# Fitting a minibinder to the acidic face of an acyl carrier protein

A surface that mixes carboxylates with exposed hydrophobic side chains poses an awkward problem. Covering the greasy parts is favorable, but it can also strip water from the charges beside them. This site on the acyl carrier protein from Pirellulaceae is such a surface, and the starting design against it is a helical minibinder of 67 residues.

Target sequence: MQDREVFEWLREKISQTRRIRPENVRMESSLAEDLVPDSFELIELVCEIEKKFGFSINYDDFAEIQSVGDVVDFIQHHSAAR

Starting binder: QGRGEEKANYLKRLIAVIKLTPSELSFIQGQVAIVEQAARDGDEESEEARAAFNLGFDTHMEIAANQ

Predicted starting complex, target first:
């Protein structure tokens, strides 16, 4: 799946979860600070990603993930490696 | 729908990967039980279930950061 397709999917999921306009979801947006500050909703998004792409996101993976772009990169690296 | 069970299961996964003292484990298992009960009751998005999940998850992350 291409980076653009992953980003667009992720933008839509974040928009739906937070009721945020899609144009306010950018690659540089911080998940925890800007978009999804509530852990309940953040882990709901994590579970959606795990289901969509078929891999696990564990606590030590969170060090790699701050921005939307980090999530896109993470998804691509873990999807490609498998 | 079913999302309460997924979130409870995510907390259980963290229990398996993060080293917890017996006291920490007991506390977190209590939060898991609240999330699981809310899912069974159809209340998985209630303020109580949300608070229990947040407390369980945030506590896990604090413990992991201090290890």
């Amino acid at each position: 799946m291409q980076d653009r397709e992953v980003f667009e999917w992720l933008r839509e999921k974040i928009s739906q979860t937070r009721r945020i306009r899609p144009e306010n979801v950018r690659m540089e947006s911080s998940l925890a600070e800007d978009l999804v500050p509530d852990s309940f909703e953040l882990i709901e998004l994590v579970c959606e990603i795990e289901k969509k792409f078929g891999f696990s996101i564990n606590y030590d993976d969170f060090a790699e993930i701050q921005s939307v772009g980090d999530v896109v990169d993470f998804i691509q690296h873990h999807s490609a490696a498998r | 729908q079913g999302r309460g069970e997924e979130k409870a299961n995510y907390l259980k996964r963290l229990i398996a990967v993060i080293k917890l003292t017996p006291s920490e484990l007991s506390f977190i298992q209590g939060q898991v039980a609240i999330v699981e009960q809310a899912a069974r009751d159809g209340d998985e998005e209630s303020e109580e279930a949300r608070a229990a999940f947040n407390l369980g998850f945030d506590t896990h992350m604090e413990i992991a950061a201090n290890q």

All structures and outcomes here are computed rather than measured, and each change in binding reflects how a structure prediction model rates the interface. Every trial makes one or two replacements in the current lead, the best design so far. Residues belong to the binder unless marked as the target's.

## Trial 1: K7A

K7, in the first helix, rests against target F40. With alanine there, the design is predicted to bind more weakly, so lysine stays. A7 still touches target F40, but probably covers less of it, and F57 loses contact with target F62.

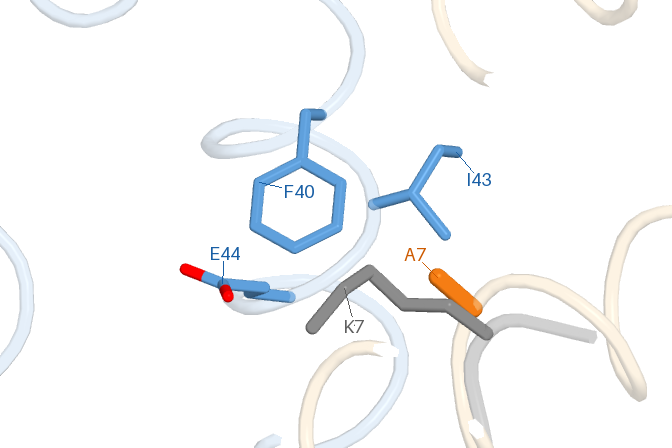
K7A, with the old side chain in gray, the new one in orange, and target F40, I43 and E44 in blue. Here and below, any dashes link polar atoms that lie close in one sampled model; some don't hold up in repeat predictions, and the text doesn't count them.

## Trial 2: Q31R

Q31 sits in the second helix and has no lasting contact with the target. Arginine leaves predicted binding about the same and is not kept. It finds no partner either, while elsewhere Y10 gains target C47 and I18 loses target Y59.

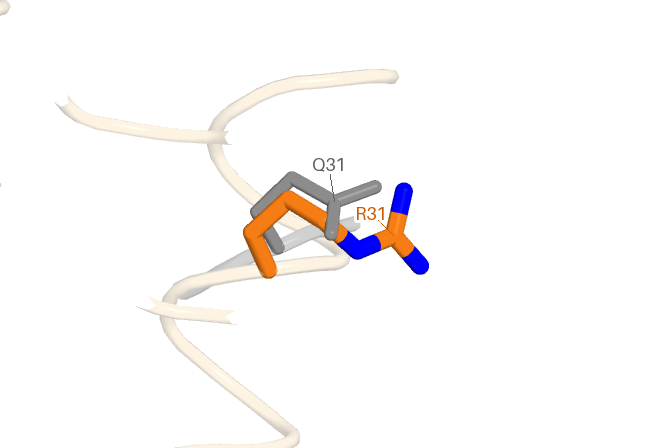
Q31R, with no target residue close enough to draw.

## Trial 3: E44D

The binder's own E44, in a loop, only grazes target F40. By the model, the aspartate version is about as likely to bind, and the current lead stands. D44 grazes the same ring, suggesting that side chain length matters little here.

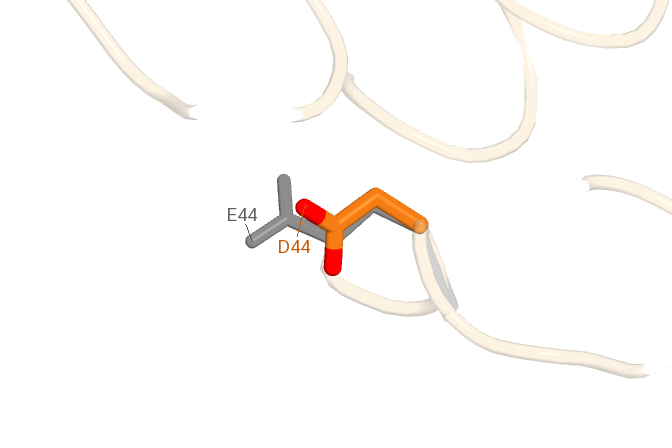
E44D on the binder, with no target residue near enough to show.

## Trial 4: E6D and G56A

E6, in the first helix, lies against target K51 and forms a salt bridge with it, while G56, in the third, has no steady target partner. Together the replacements are predicted to tighten binding, and both enter the current lead. D6 keeps the bridge and now nestles against target C47. A56 makes no steady contact but may stabilize its helix, as alanine often does relative to glycine. Either could be responsible.

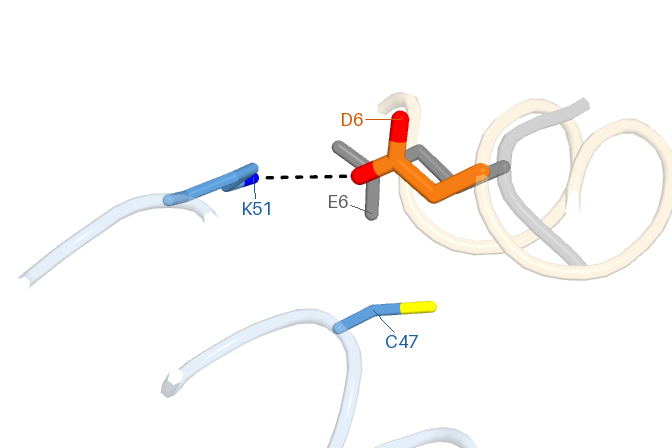
E6D beside target C47 and K51.

## Trial 5: D6L and R50K

D6 touches target C47 and pairs with target K51. R50, in the third helix, forms salt bridges with target D38 and E41 and leans on target F40. The model makes this variant less likely to bind, and it is dropped. L6 just brushes target C47, and K50 retains only target F40. Lost charge pairing at either position could explain the decline.

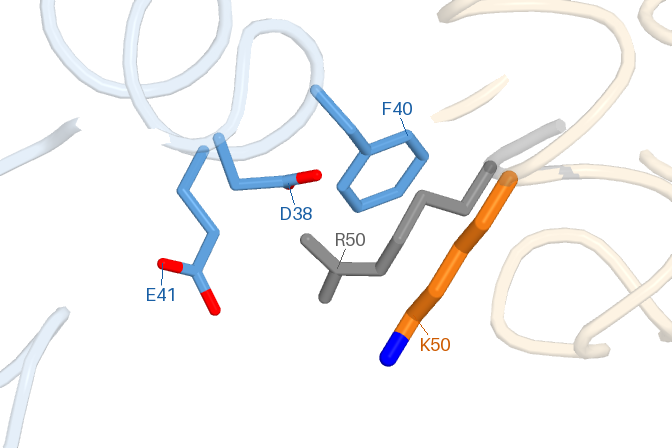
R50K with target D38, F40 and E41.

## Trial 6: R13K and E45T

R13, in the first helix, pairs with target E50 and hydrogen bonds to the backbone of target I57. Loop residue E45 touches target F40, close to the like charge of target E41. Predicted binding weakens, so neither replacement is kept. K13 holds the salt bridge without the backbone bond, and T45 hardly reaches the ring. Either loss may matter.

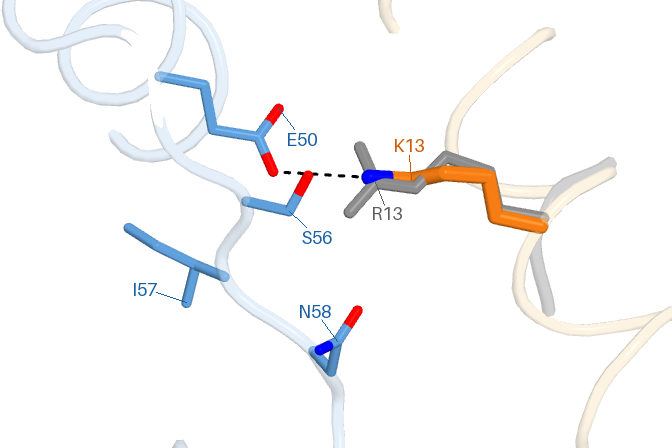
R13K among target E50, S56, I57 and N58.

## Trial 7: L14D

L14, in the first helix, makes only glancing contact with target Y59. Aspartate is predicted to make binding far weaker, and leucine stays. D14 actually sits more fully against that tyrosine, while K7 loses a salt bridge to target E44. A plausible cause is the cost of putting a charge in a hydrophobic spot.

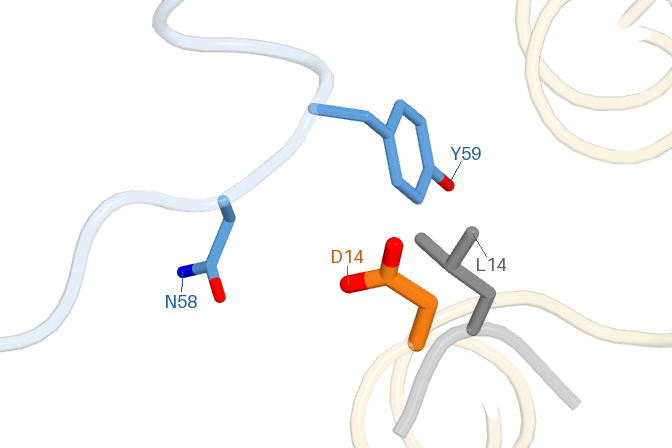
L14D near target N58 and Y59.

## Trial 8: H60Y

H60, in the third helix, has no consistent contact with the target. With tyrosine, the design is more likely to bind, by the model, and becomes the current lead. Y60 lies against target Y59, so the larger ring probably spans a gap. Nearby contacts shift too: K7 gains target I43, Y10 gains target E50 and M61 gains target F62, while I18 leaves target Y59.

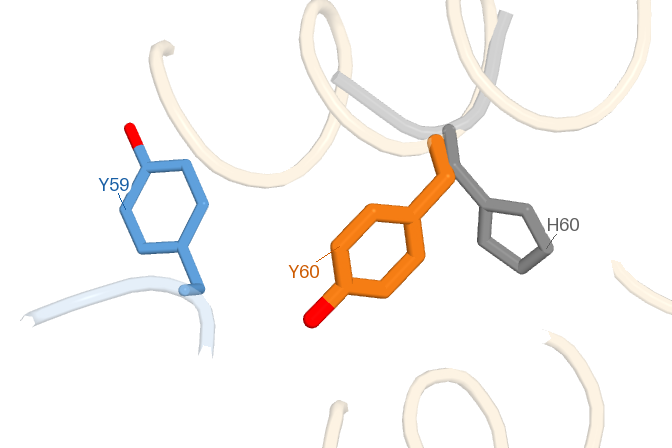
H60Y alongside target Y59.

## Trial 9: F57Y

F57, in the third helix, fits against target S39, I43 and F62. Adding a hydroxyl weakens predicted binding, so phenylalanine remains. Y57 and M61 both lose target F62, Y60 loses target Y59, and N54 loses its bond to the backbone of target S39. The polar tip seems to fit poorly and unsettle its neighbors.

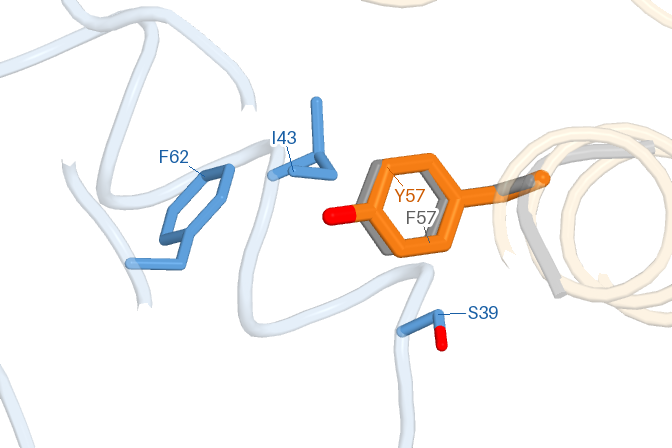
F57Y with target S39, I43 and F62.

## Trial 10: R50H

R50 bridges to target D38 and E41 while covering target F40. Histidine makes little difference to predicted binding, and the current lead keeps arginine. H50 touches target D38 and F40 and hydrogen bonds to the aspartate, which may compensate for the missing salt bridges.

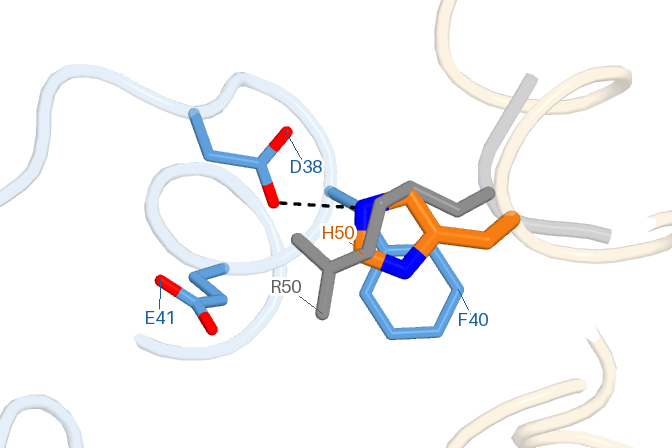
R50H beside target D38, F40 and E41.

## Trial 11: A65E

Near the end of the third helix, A65 hydrogen bonds through its backbone to target Y59. The glutamate variant is about as likely to bind, by the model, and is not adopted. E65 has no steady partner, so that bond appears to contribute little.

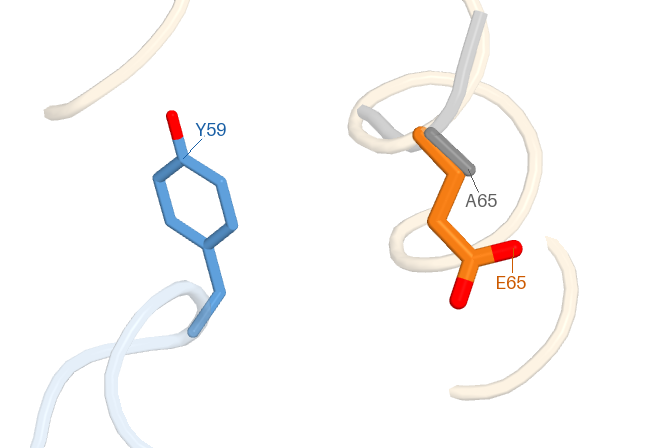
A65E near target Y59.

## Trial 12: R3D and D6L

In the first helix, R3 lies along target E44 in a salt bridge, and D6 meets target C47 and K51. The double replacement is predicted to bind more weakly and is discarded. D3 now faces the like charges of target E44 and E48, while L6 only skims its old partners. Repulsion and lost salt bridges are both plausible causes.

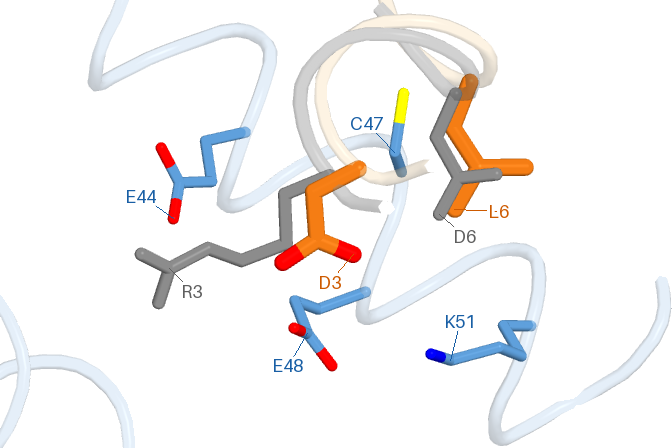
R3D and D6L with target E44, C47, E48 and K51.

## Trial 13: E45D

E45 reaches from its loop to target F40, with its charge near target E41. The shorter aspartate is predicted to give tighter binding and joins the current lead. D45 leaves both those residues but sits near another like charge, target E44. The contacts do not clearly explain the gain.

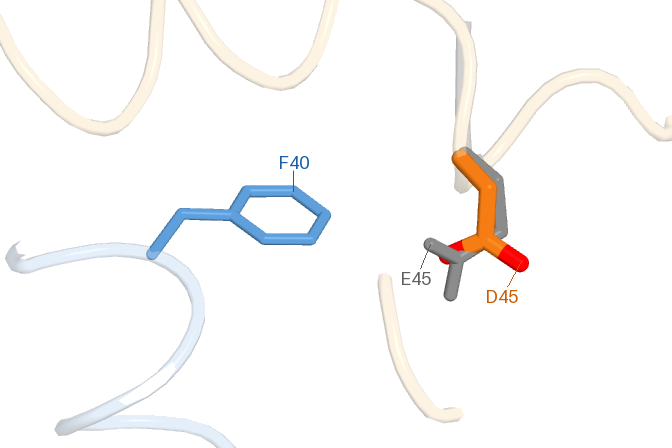
E45D beside target F40.

## Trial 14: N54R

N54, in the third helix, tucks against target D38 and hydrogen bonds to it and to the backbone of target S39 and F40. Arginine makes the design less likely to bind, by the model, and is rejected. R54 forms a salt bridge with target D38, but the backbone bonds vanish, as does the bond from D58 to target S39. The charge pair apparently cannot replace that network.

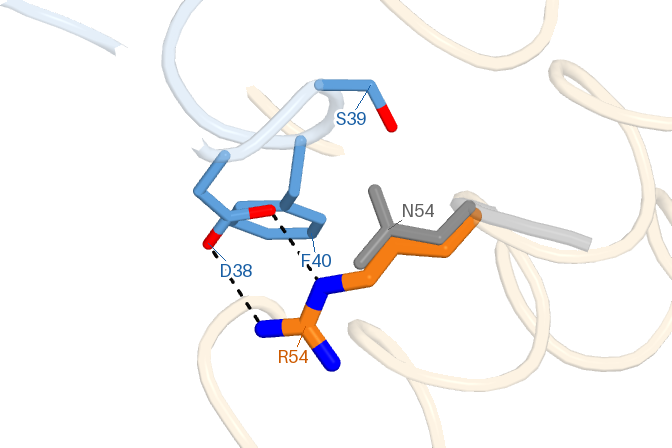
N54R with target D38, S39 and F40.

## Trial 15: R3G

Here R3, the salt bridge partner of target E44, is replaced alone. Predicted binding is weaker, so arginine stays. G3 has no lasting target contact, which points to the lost bridge, although glycine may also loosen the start of the helix.

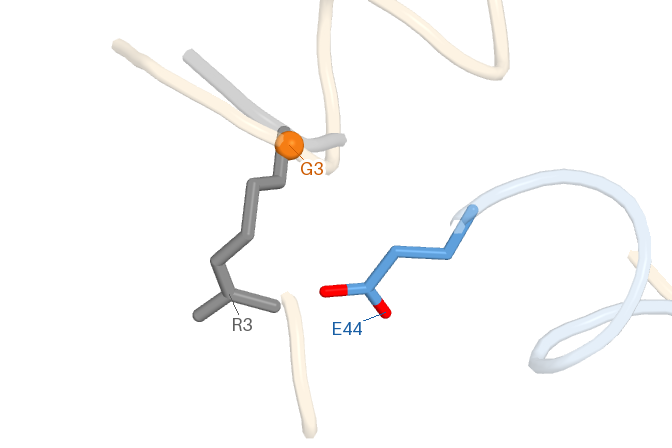
R3G near target E44.

## Trial 16: R50F

R50 touches target F40 and E41 and pairs with the charges of target D38 and E41. With phenylalanine, the design is far less likely to bind, by the model, and the current lead stands. F50 rests on target D38 and F40 without a polar bond. N54 loses part of its hold on target D38 and S39, and R13 loses its bond to target N58. Unlike histidine, this ring probably shields the carboxylate from water while offering nothing in return.

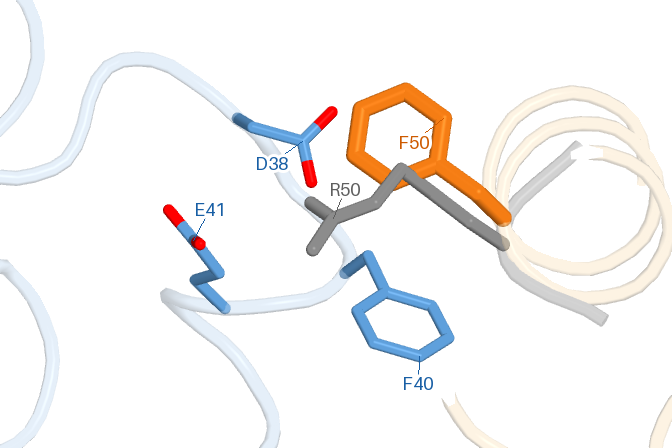
R50F among target D38, F40 and E41.

## Trial 17: Y10T

From the first helix, Y10 spreads across target I43, V46, C47 and E50 and hydrogen bonds to the backbone of target I57. Threonine is predicted to weaken binding and is not kept. T10 reaches only target I43, and seems too short to replace either the ring or its hydroxyl.

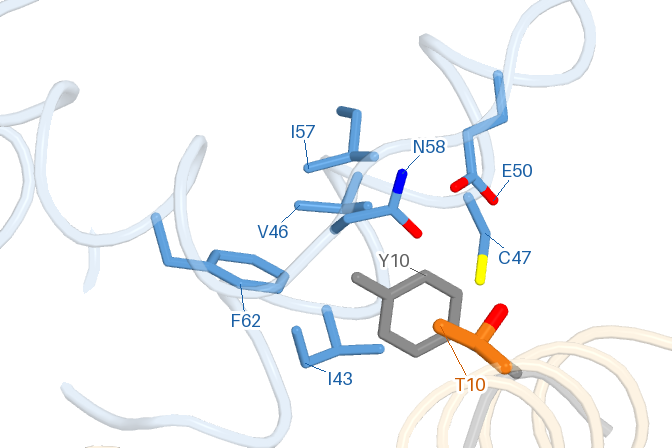
Y10T with target I43, V46, C47, E50, I57, N58 and F62.

## Trial 18: F53Y and Y60W

In the third helix, F53 covers target S39, F40 and I43, and Y60 meets target Y59. Enlarging both gives weaker predicted binding, so neither change carries forward. The new rings keep the same partners and Y10 gains target F62, but M61 loses that residue and R13 loses its bonds to target I57 and N58. Either ring might be nudging the binder out of position.

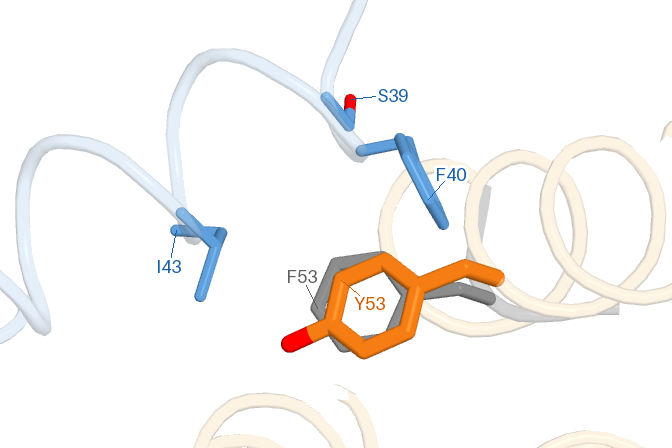
F53Y beside target S39, F40 and I43.

## Trial 19: N54Q

N54 bonds to target D38 and the backbone of target S39 and F40, and glutamine extends the same amide by one carbon. The result is less likely to bind, by the model, so asparagine remains. Q54 bonds only to target D38, while D58 loses target S39 and K7 loses target I43. As with arginine, extra length probably spoils the geometry.

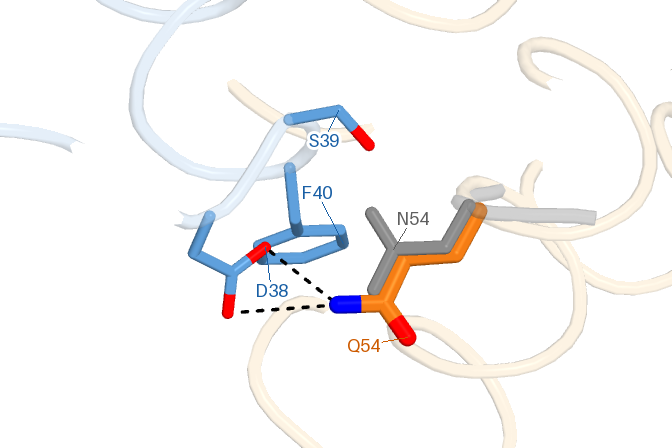
N54Q near target D38, S39 and F40.

## The final design: E6D, E45D, G56A and H60Y

The best design is the one from trial 13. It is predicted to bind far more tightly than the start, and the model is confident in its interface.

Final binder: QGRGEDKANYLKRLIAVIKLTPSELSFIQGQVAIVEQAARDGDEDSEEARAAFNLAFDTYMEIAANQ

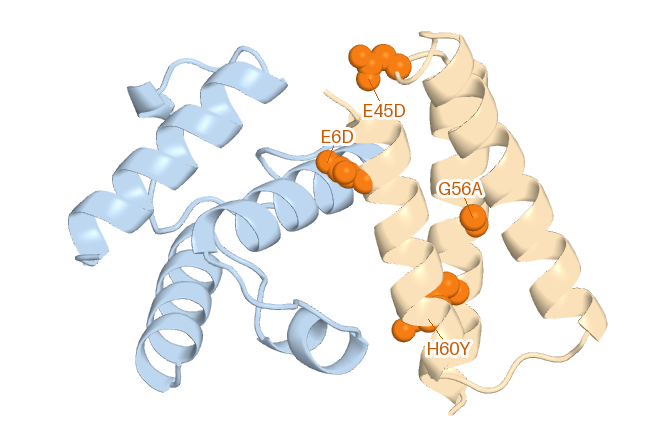
The whole final complex, with the target in pale blue, the binder in pale orange and side chains that differ from the start as orange spheres.

## What this target wants from a binder

The predictions favor an aromatic center supplied by the first and third helices. Y10, F53 and F57 gather around target I43, and Y60 and M61 extend the cover to target Y59 and F62. Shrinking Y10 to threonine or adding a hydroxyl to F57 is disfavored.

Around that center, the model prefers complementary charges: R3 and K7 for target E44, R13 for target E50, and an acid at position 6 for target K51. The evidence for R13 and D6, like that for F53 and A56, comes only from paired replacements. Near target D38, hydrogen bonding seems to matter more than charge. Position 54 favors the short amide of asparagine, and position 50 accepts arginine or histidine. Loop position 45 does better with aspartate than glutamate, for unclear reasons.

Above all, the predictions argue against aspartate in place of the hydrophobic L14, and against a purely nonpolar ring at position 50, where the target presents a carboxylate.